# Fitting an antibody to a MarR-family regulator

A surface built from helices can set oily side chains right beside charged ones, and a binder has to cover the former without stranding the latter away from water or a partner. That is the problem posed here by a MarR-family transcriptional regulator from Clostridium. The binder is an antibody Fv. Every structure is computed, and every effect comes from comparing modelled interfaces rather than from measurement.

Target sequence: MGKNTQCVGRYISMLYRASNCYINKELCKYGIGSGQYIFLLYVFNNNGCNQEEISTVLNIDKGTTARALQKLEKEGYINKEIDKNDRRINHIIITKKGSEIKNIIIKILNSWEKMLYSDFTEKEKKELLKLLEKASLNCHNYKAK

Starting design: VH: QVQLQESGPGLVKPSETLSLTCTVSGFSFEGQRFHWVRQAPGKGLEWLGVIWDDGKTEYNTPFTSRLTISVDTSKNQFSLKLSSVTAADTAVYYCAREYYWVMNHWGQGTLVTVSS VL: EIVLTQSPDFQSVTPKEKVTITCRASQSVKIFLHWYQQKPDQSPKLLIKHASILASGIPSRFSGSGSGTDFTLTINSLEAEDAATYYCQQGFKYPWTFGQGTKLEIK

This is the structural model for those sequences.
């Protein structure tokens, strides 16, 4: 393995596992976890979006997207509405329960970020966000259908 | 509903500073990005820059020495200042809100004319 | 800086015809290519996001395709109201850039 890829990958893996552990613990009483919350965040600002849009924009395969949305529907956070003109298209509609959990999710994420940035300067925080986004955009095409 | 509205003087003298404000309604600024785009009369769209809700900015290269974008989250406003203007800065100026790497919502635009 | 080149610059078309507009990027923008419609004296309106996703409220006669460097906007049965200028825009890398625009007019 290349030493530069290994170094970045180690820290990404550590951060991913740590965030999942925290988020799962905080969201479990709401019937969801780290596998679902990012889908709700997307729908909060894109109510009525189709399921394929979510998979493409979030760079998550269609099967994983479908399972996460099914769980969110079962827990009452979203409804699926089949498109009137194309039965293969599902429109994702936020419910009242879904709207009400938005602030809870944001609060949990803010608490996680406070721990993450506890000894960061504001300059370091801004630069880390910029660099992580740049890296994320560079690897977006690594999700196949 | 998300709405953006540009405001500021429609006429600015050469060498002075163009100053505009975009007022955003329909949601909080938290976690959002806001852009300025301009269009000279009869010309295409030109991206000027972006600001995050925490005040971080990125500017288009020709404007790095003259452009300042700022945010006031308590007023749900972000602003543009362009110094040392010339007739070439005459344009319609648009503010726009970004979500997931696309400018989803645009203001109606405000014409700024740079003239003696 | 990523340069976007649209083709054609101008097209005069008959209603009900199919219209195709292309956008070529000087380097890959993955799927981060968007299409806007602008009518005279109006702000740009998002039509297609992320190469192929129809924006909310946009008629299904509009569609987008492509990835990487070559992108296409298609209008599958032109309506009179579609007379406008169309811009592609990349959101992959700062500075964000627009194509030069394609003006469609009705014959």
């Amino acid at each position: 393995m290349g030493k530069n890829t290994q170094c970045v990958g180690r820290y990404i893996s550590m951060l991913y596992r740590a965030s999942n552990c925290y988020i799962n613990k905080e969201l479990c009483k709401y019937g969801i976890g780290s596998g679902q919350y990012i889908f709700l965040l997307y729908v909060f600002n894109n109510n009525g979006c189709n399921q394929e849009e979510i998979s493409t924009v979030l760079n998550i395969d269609k099967g994983t997207t479908a399972r996460a949305l099914q769980k969110l529907e079962k827990e009452g956070y979203i409804n699926k509405e089949i498109d009137k003109n194309d039965r293969r298209i599902n429109h994702i509609i936020i419910t009242k329960k879904g709207s009400e959990i938005k602030n809870i999710i944001i609060k949990i994420l803010n608490s996680w970020e406070k721990m993450l940035y506890s000894d960061f300067t504001e300059k370091e925080k801004k630069e880390l966000l910029k660099l992580l986004e740049k890296a994320s955009l560079n690897c977006h095409n690594y999700k196949a259908k | 509903q998300v709405q953006l509205q540009e405001s500021g003087p429609g006429l600015v003298k050469p060498s002075e500073t163009l100053s505009l404000t975009c007022t955003v309604s329909g949601f909080s600024f938290e976690g959002q990005r806001f852009h300025w785009v301009r269009q000279a009369p009869g010309k295409g769209l030109e991206w000027l820059g972006v600001i995050w809700d925490d005040g971080k900015t990125e500017y288009n290269t020709p404007f790095t020495s003259r452009l300042t974008i700022s945010v006031d989250t308590s007023k749900n406003q972000f602003s543009l200042k362009l110094s040392s203007v010339t007739a070439a800065d005459t344009a319609v100026y648009y503010c726009a809100r970004e979500y997931y790497w696309v400018m989803n919502h645009w203001g109606q635009g405000t014409l700024v004319t740079v003239s003696s | 800086e990523i340069v976007l080149t649209q083709s054609p610059d101008f097209q005069s078309v008959t209603p009900k015809e199919k219209v195709t507009i292309t956008c070529r990027a000087s380097q890959s923008v993955k799927i981060f290519l968007h299409w806007y419609q602008q009518k005279p004296d109006q702000s740009p309106k998002l039509l297609i996001k992320h190469a192929s996703i129809l924006a909310s409220g946009i008629p299904s006669r509009f569609s987008g395709s492509g990835s990487g460097t070559d992108f296409t906007l298609t209008i599958n049965s032109l309506e009179a109201e579609d007379a406008a200028t169309y811009y592609c825009q990349q959101g992959f890398k700062y500075p964000w850039t627009f194509g030069q625009g394609t003006k469609l007019e009705i014959k």

Numbering runs sequentially along each chain, without an antibody numbering scheme. Each round makes a mutation in the parent, the best design so far.

## Heavy-chain E30Y

Heavy-chain Glu30 lies in CDR-H1, with no assignable contacts because the starting design cannot be placed reliably on the target. What happens when it becomes tyrosine?

The variant ranks far better and becomes the parent. Tyr30 rests against the target's Ile106, Leu109 and Glu113 and hydrogen-bonds to Glu113. The ring probably suits the hydrophobic patch, while the hydroxyl offers a partner to an acid that glutamate would repel.

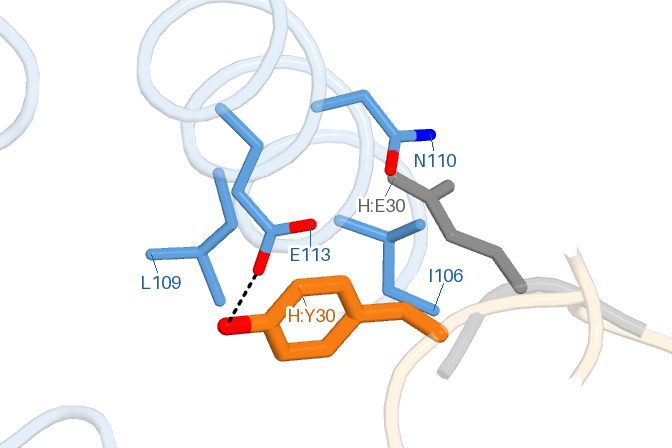
Heavy-chain E30Y, with the old binder laid onto the new pose, the old side chain gray, the new one orange, and target Ile106, Leu109, Asn110 and Glu113 blue. These views use one predicted model apiece and draw its polar contacts as dashes; the text goes by what most predictions agree on, which may be fewer bonds.

## Light-chain G91A

In CDR-L3, light-chain Gly91 only grazes the target's Leu137. Does the added methyl group of alanine matter?

It is predicted to be helpful and is carried forward. Ala91 still only grazes Leu137, but the target's Asn46 trades a hydrogen bond with light-chain Lys49 for one with heavy-chain Asn104. Alanine may stiffen the loop, though the contacts do not clearly explain the gain.

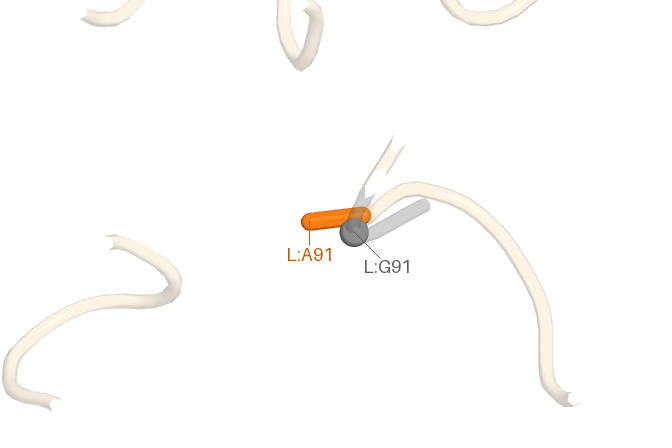
Light-chain G91A, with no target residue close enough to draw.

## Light-chain I31L

Light-chain Ile31, in CDR-L1, leans on the target's His140. How does its isomer leucine compare?

Leucine ranks worse, so isoleucine stays. Leu31 meets the target's Asn141 instead of His140. Since size and hydrophobicity hardly change, the position of the branch probably decides the fit.

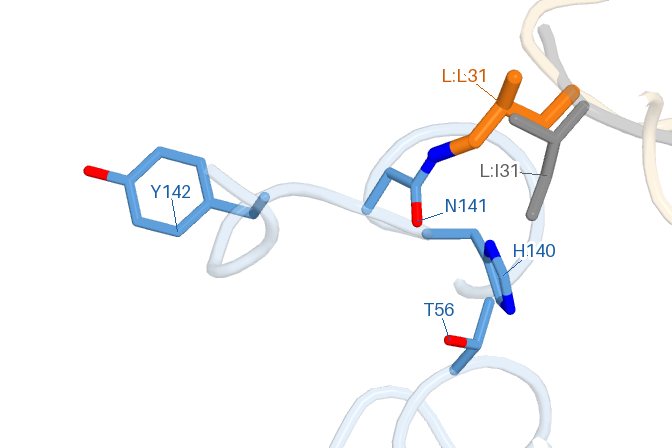
Light-chain I31L beside target Thr56, His140, Asn141 and Tyr142.

## Heavy-chain R33Y

Heavy-chain Arg33 of CDR-H1 forms a salt bridge with the target's Glu133. What does a tyrosine do here?

It is predicted to weaken binding greatly, and the parent stands. The variant can no longer be positioned with confidence. A neutral ring cannot reproduce the charge pair, which likely helps anchor the antibody.

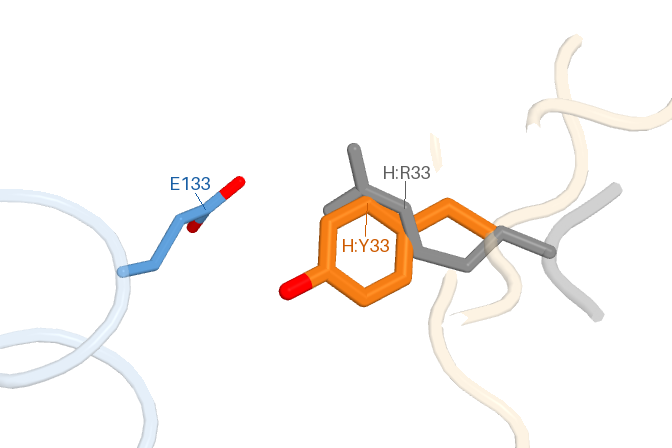
Heavy-chain R33Y with target Glu133.

## Heavy-chain Y99R

In CDR-H3, heavy-chain Tyr99 lies against the target's Tyr42 and Asn45 and hydrogen-bonds to the latter. How does arginine fare in its place?

The design ranks far worse and is set aside. No reliable arrangement of the complex emerges, so there are no new contacts to read. Arginine's length or charge may be hard to accommodate among these neutral target residues.

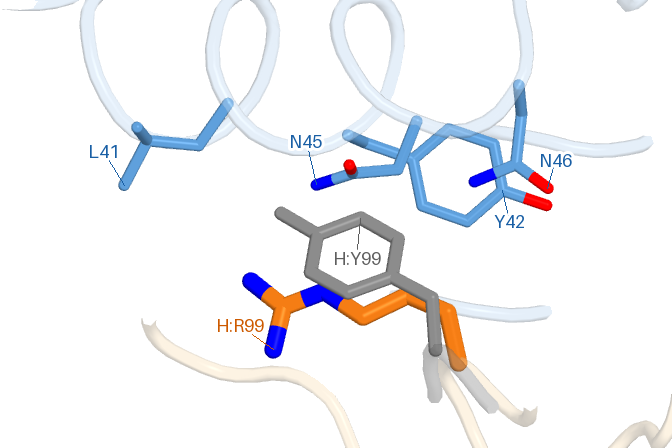
Heavy-chain Y99R near target Leu41, Tyr42, Asn45 and Asn46.

## Heavy-chain K56T

Heavy-chain Lys56, in CDR-H2, contacts the target's Lys126 and Leu129. What follows from a change to the shorter, neutral threonine?

The mutation is predicted to stabilize the complex and joins the parent. Thr56 sits against the target's Lys126 and Lys130, and the backbone of heavy-chain Thr57 gains a hydrogen bond to Lys130. Farther away, hydrogen bonds form from heavy-chain Arg97 to target Asn45 and from light-chain Lys30 to the backbone of target Leu137, while heavy-chain Asn104 loses its bond to target Asn46. Removing a positive charge beside the target's lysines plausibly lets the loop settle.

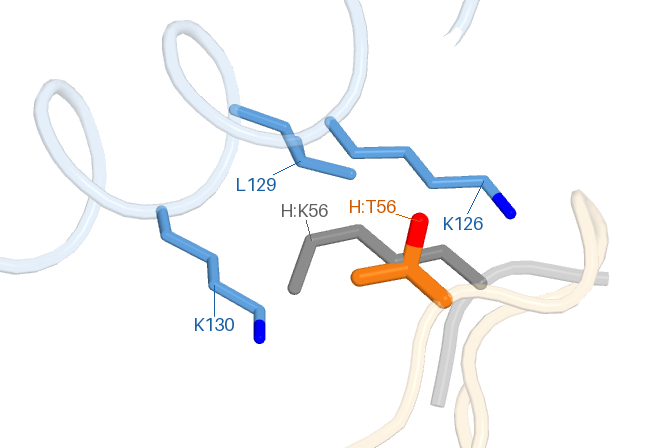
Heavy-chain K56T with target Lys126, Leu129 and Lys130.

## Heavy-chain D54S

In the same loop, heavy-chain Asp54 brushes the target's Lys126 and Leu129. Does exchanging its charge for serine's hydroxyl make a difference?

The ranking is about the same, and the parent is kept. Ser54 retains only a faint contact with Leu129, suggesting that any attraction between aspartate and Lys126 contributes little.

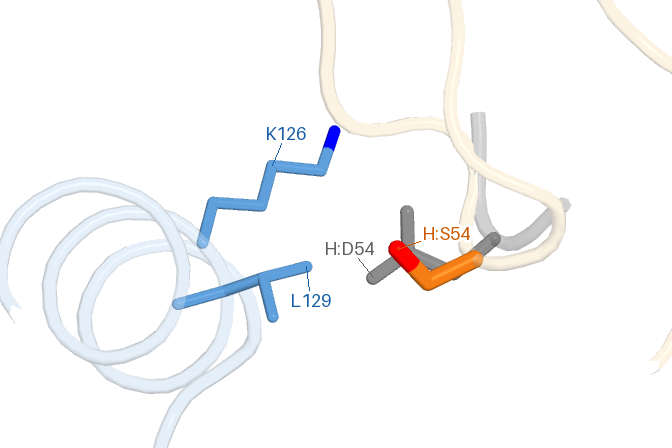
Heavy-chain D54S beside target Lys126 and Leu129.

## Heavy-chain Y99V

The parent still has heavy-chain Tyr99, touching the target's Tyr42 and hydrogen-bonding to its Asn45. What if the ring gives way to a small, branched valine?

This is predicted to be harmless, though without a gain it is not adopted. Val99 touches Asn45 but gives up the hydrogen bond and the Tyr42 contact. Those interactions thus seem dispensable, and the earlier arginine result probably reflects what arginine brings more than what tyrosine supplies.

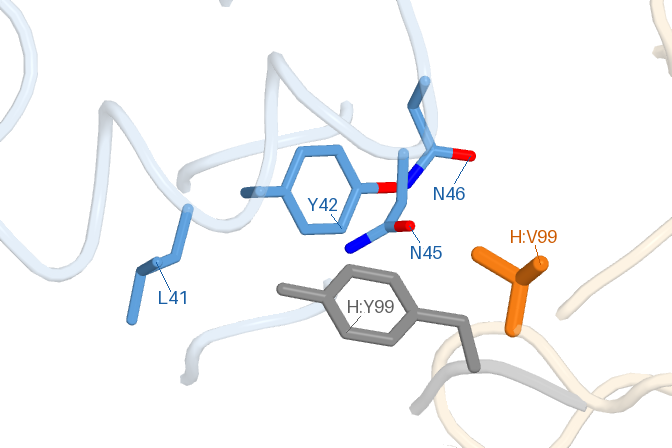
Heavy-chain Y99V near target Leu41, Tyr42, Asn45 and Asn46.

## Heavy-chain T57N

Heavy-chain Thr57 in CDR-H2 hydrogen-bonds through its backbone to the target's Lys130. Would asparagine change the picture?

It is expected neither to help nor to hurt, so threonine remains. Asn57 makes the same bond, and heavy-chain Thr56 picks up a contact with target Leu129 that brings no evident benefit.

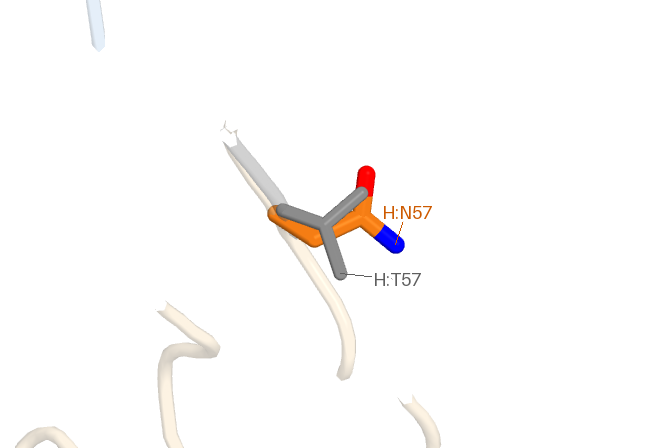
Heavy-chain T57N, with no target residue near enough to show.

## Heavy-chain T57K

What about lysine in place of heavy-chain Thr57, putting a positive charge on the residue whose backbone meets the target's Lys130?

The variant ranks level with the parent, which stays. The backbone bond persists. The side chain probably points away from the target, which would explain why a lysine is tolerated here yet seems unfavorable at neighboring position 56.

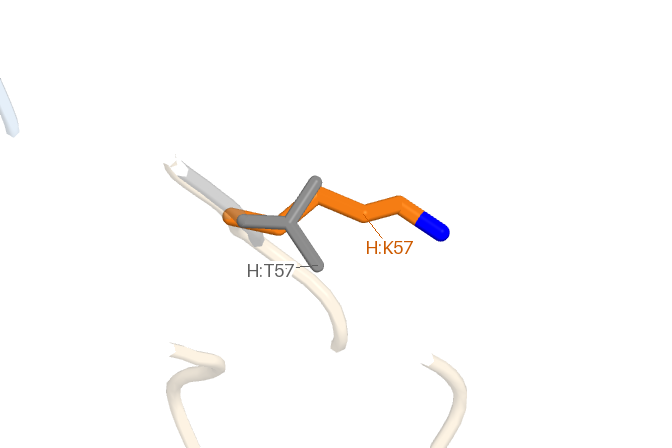
Heavy-chain T57K, with no target residue within drawing range.

## Heavy-chain W101I

Heavy-chain Trp101, in CDR-H3, covers the target's Glu133 and Leu137 and hydrogen-bonds to Glu133. How does another hydrophobic residue, isoleucine, perform?

It is predicted to destabilize the complex and is dropped. Ile101 makes only glancing contact with these residues, and its side chain cannot donate a hydrogen bond. Tryptophan likely fits because it combines a broad face for the leucine with a ring NH for the acid.

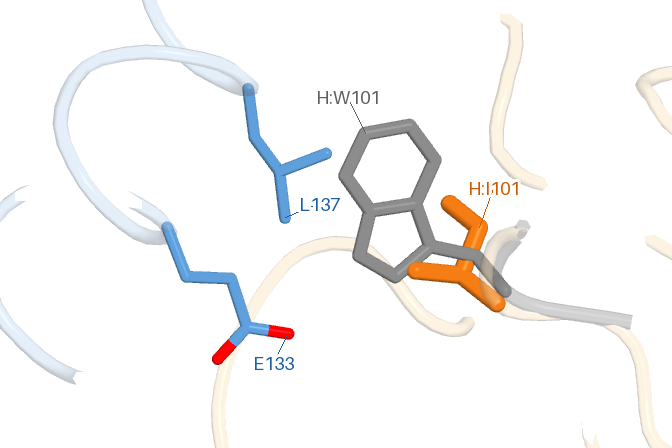
Heavy-chain W101I with target Glu133 and Leu137.

## Heavy-chain D54Q

Heavy-chain Asp54 lies just within reach of the target's Lys126 and Leu129. What comes of the longer, neutral glutamine?

The predicted effect is negligible, and aspartate is retained. Gln54 makes fuller contact with Leu129, but this may be too exposed a spot for the extra packing to pay.

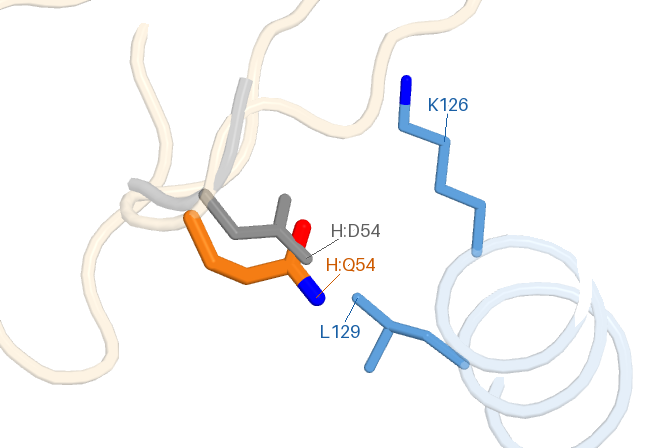
Heavy-chain D54Q beside target Lys126 and Leu129.

## Light-chain H50Y

Light-chain His50 of CDR-L2 rests on the target's Val57. Does tyrosine's larger ring shift the balance?

The two designs rank about equally, leaving the parent in place. Tyr50 keeps the Val57 contact, so either ring appears to serve. Heavy-chain Arg97 loses its hydrogen bond to target Asn45 and light-chain Ile31 its contact with target His140, with no apparent net cost.

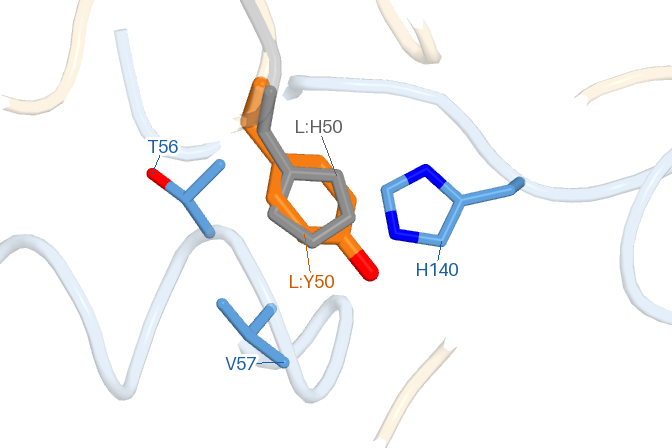
Light-chain H50Y near target Thr56, Val57 and His140.

## Heavy-chain D54N

Asparagine has nearly the shape of heavy-chain Asp54, which skims the target's Lys126 and Leu129, but carries no charge. How does that exchange go?

It is predicted to be harmless but no improvement, and is not carried forward. Asn54 lightly touches Leu129 alone. Together with serine and glutamine, it suggests that this position accepts a range of polar residues.

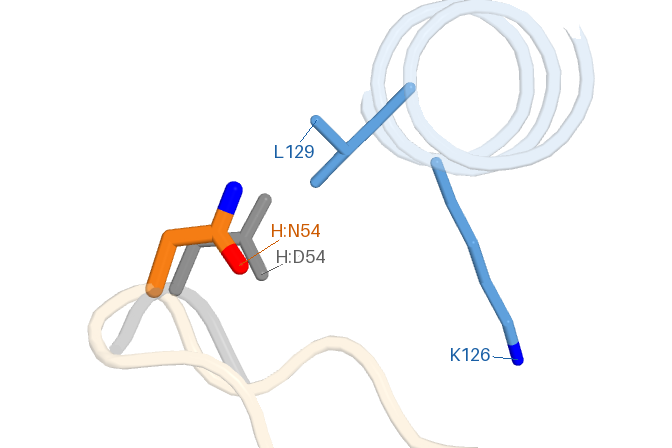
Heavy-chain D54N with target Lys126 and Leu129.

## Light-chain K30E

In CDR-L1, light-chain Lys30 hydrogen-bonds to the target's backbone at Leu137 and Asn138 and lies along Asn138. What does reversing its charge with glutamate do?

The mutation is expected to hurt severely, so lysine stays. Glu30 has no lasting contact with the target, and light-chain Ile31, His50 and Phe92 lose their contacts with target His140, Val57 and Leu137, respectively. Carbonyl oxygens near a helix end generally favor a positive hydrogen-bond donor. Glutamate is probably repelled there, loosening the surrounding light-chain interface.

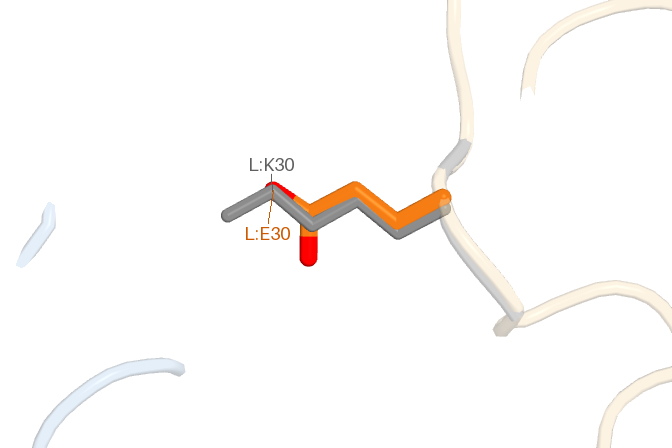
Light-chain K30E, with the old binder laid onto the new pose and no target residue close enough to draw.

## Heavy-chain Q32N

Heavy-chain Gln32, in CDR-H1, hydrogen-bonds to the target's Asn45. What happens when it is shortened to asparagine?

Predicted binding is essentially unchanged, and the parent is kept. Asn32 preserves the bond, so either amide seems able to reach. Heavy-chain Arg97 gains packing against Asn45 and heavy-chain Asn104 regains its hydrogen bond to target Asn46, without lifting the ranking.

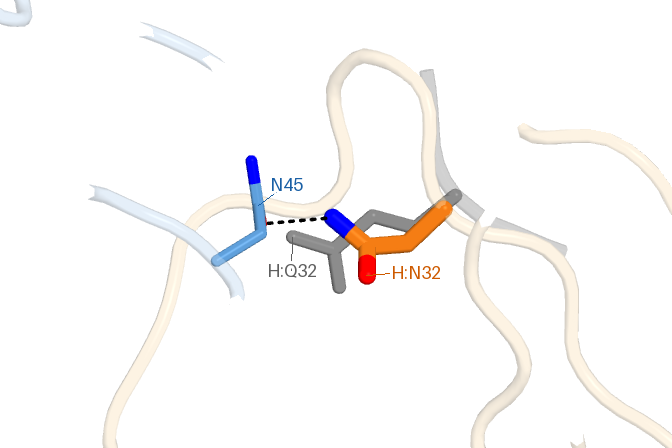
Heavy-chain Q32N beside target Asn45.

## The best design and what the target wants

The best design combines heavy-chain E30Y/K56T with light-chain G91A. It ranks far better than the start, and its interface is predicted with confidence.

Final sequence: VH: QVQLQESGPGLVKPSETLSLTCTVSGFSFYGQRFHWVRQAPGKGLEWLGVIWDDGTTEYNTPFTSRLTISVDTSKNQFSLKLSSVTAADTAVYYCAREYYWVMNHWGQGTLVTVSS VL: EIVLTQSPDFQSVTPKEKVTITCRASQSVKIFLHWYQQKPDQSPKLLIKHASILASGIPSRFSGSGSGTDFTLTINSLEAEDAATYYCQQAFKYPWTFGQGTKLEIK

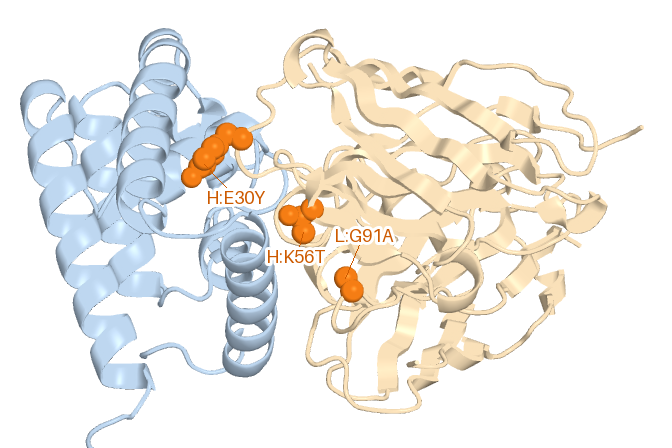
The whole final complex, with the target pale blue, the binder pale orange, and side chains that differ from the start as orange spheres.

The predictions favor aromatic residues that can also donate a hydrogen bond where the target mixes hydrophobic and acidic groups: heavy-chain Tyr30 at target Ile106, Leu109 and Glu113, and heavy-chain Trp101 at target Glu133 and Leu137. They favor positive charge at heavy-chain 33, facing Glu133, and at light-chain 30, facing the target backbone, but a small neutral residue at heavy-chain 56, beside the target's lysines. Light-chain 31 does better with isoleucine than leucine, and light-chain 91 with alanine than glycine.

The modelled interface also includes heavy-chain Tyr100 against target Tyr42, Val57 and Leu58, plus salt bridges from heavy-chain Glu58 to target Lys130 and from light-chain Lys49 to target Glu53, although no round tests these. Heavy-chain 32, 54 and 57 and light-chain 50 tolerate the substitutions tried, and heavy-chain 99 accepts tyrosine or valine. The predictions weigh most heavily against glutamate at position 30 of either antibody chain, arginine at heavy-chain 99, and trading heavy-chain Arg33 for a neutral ring.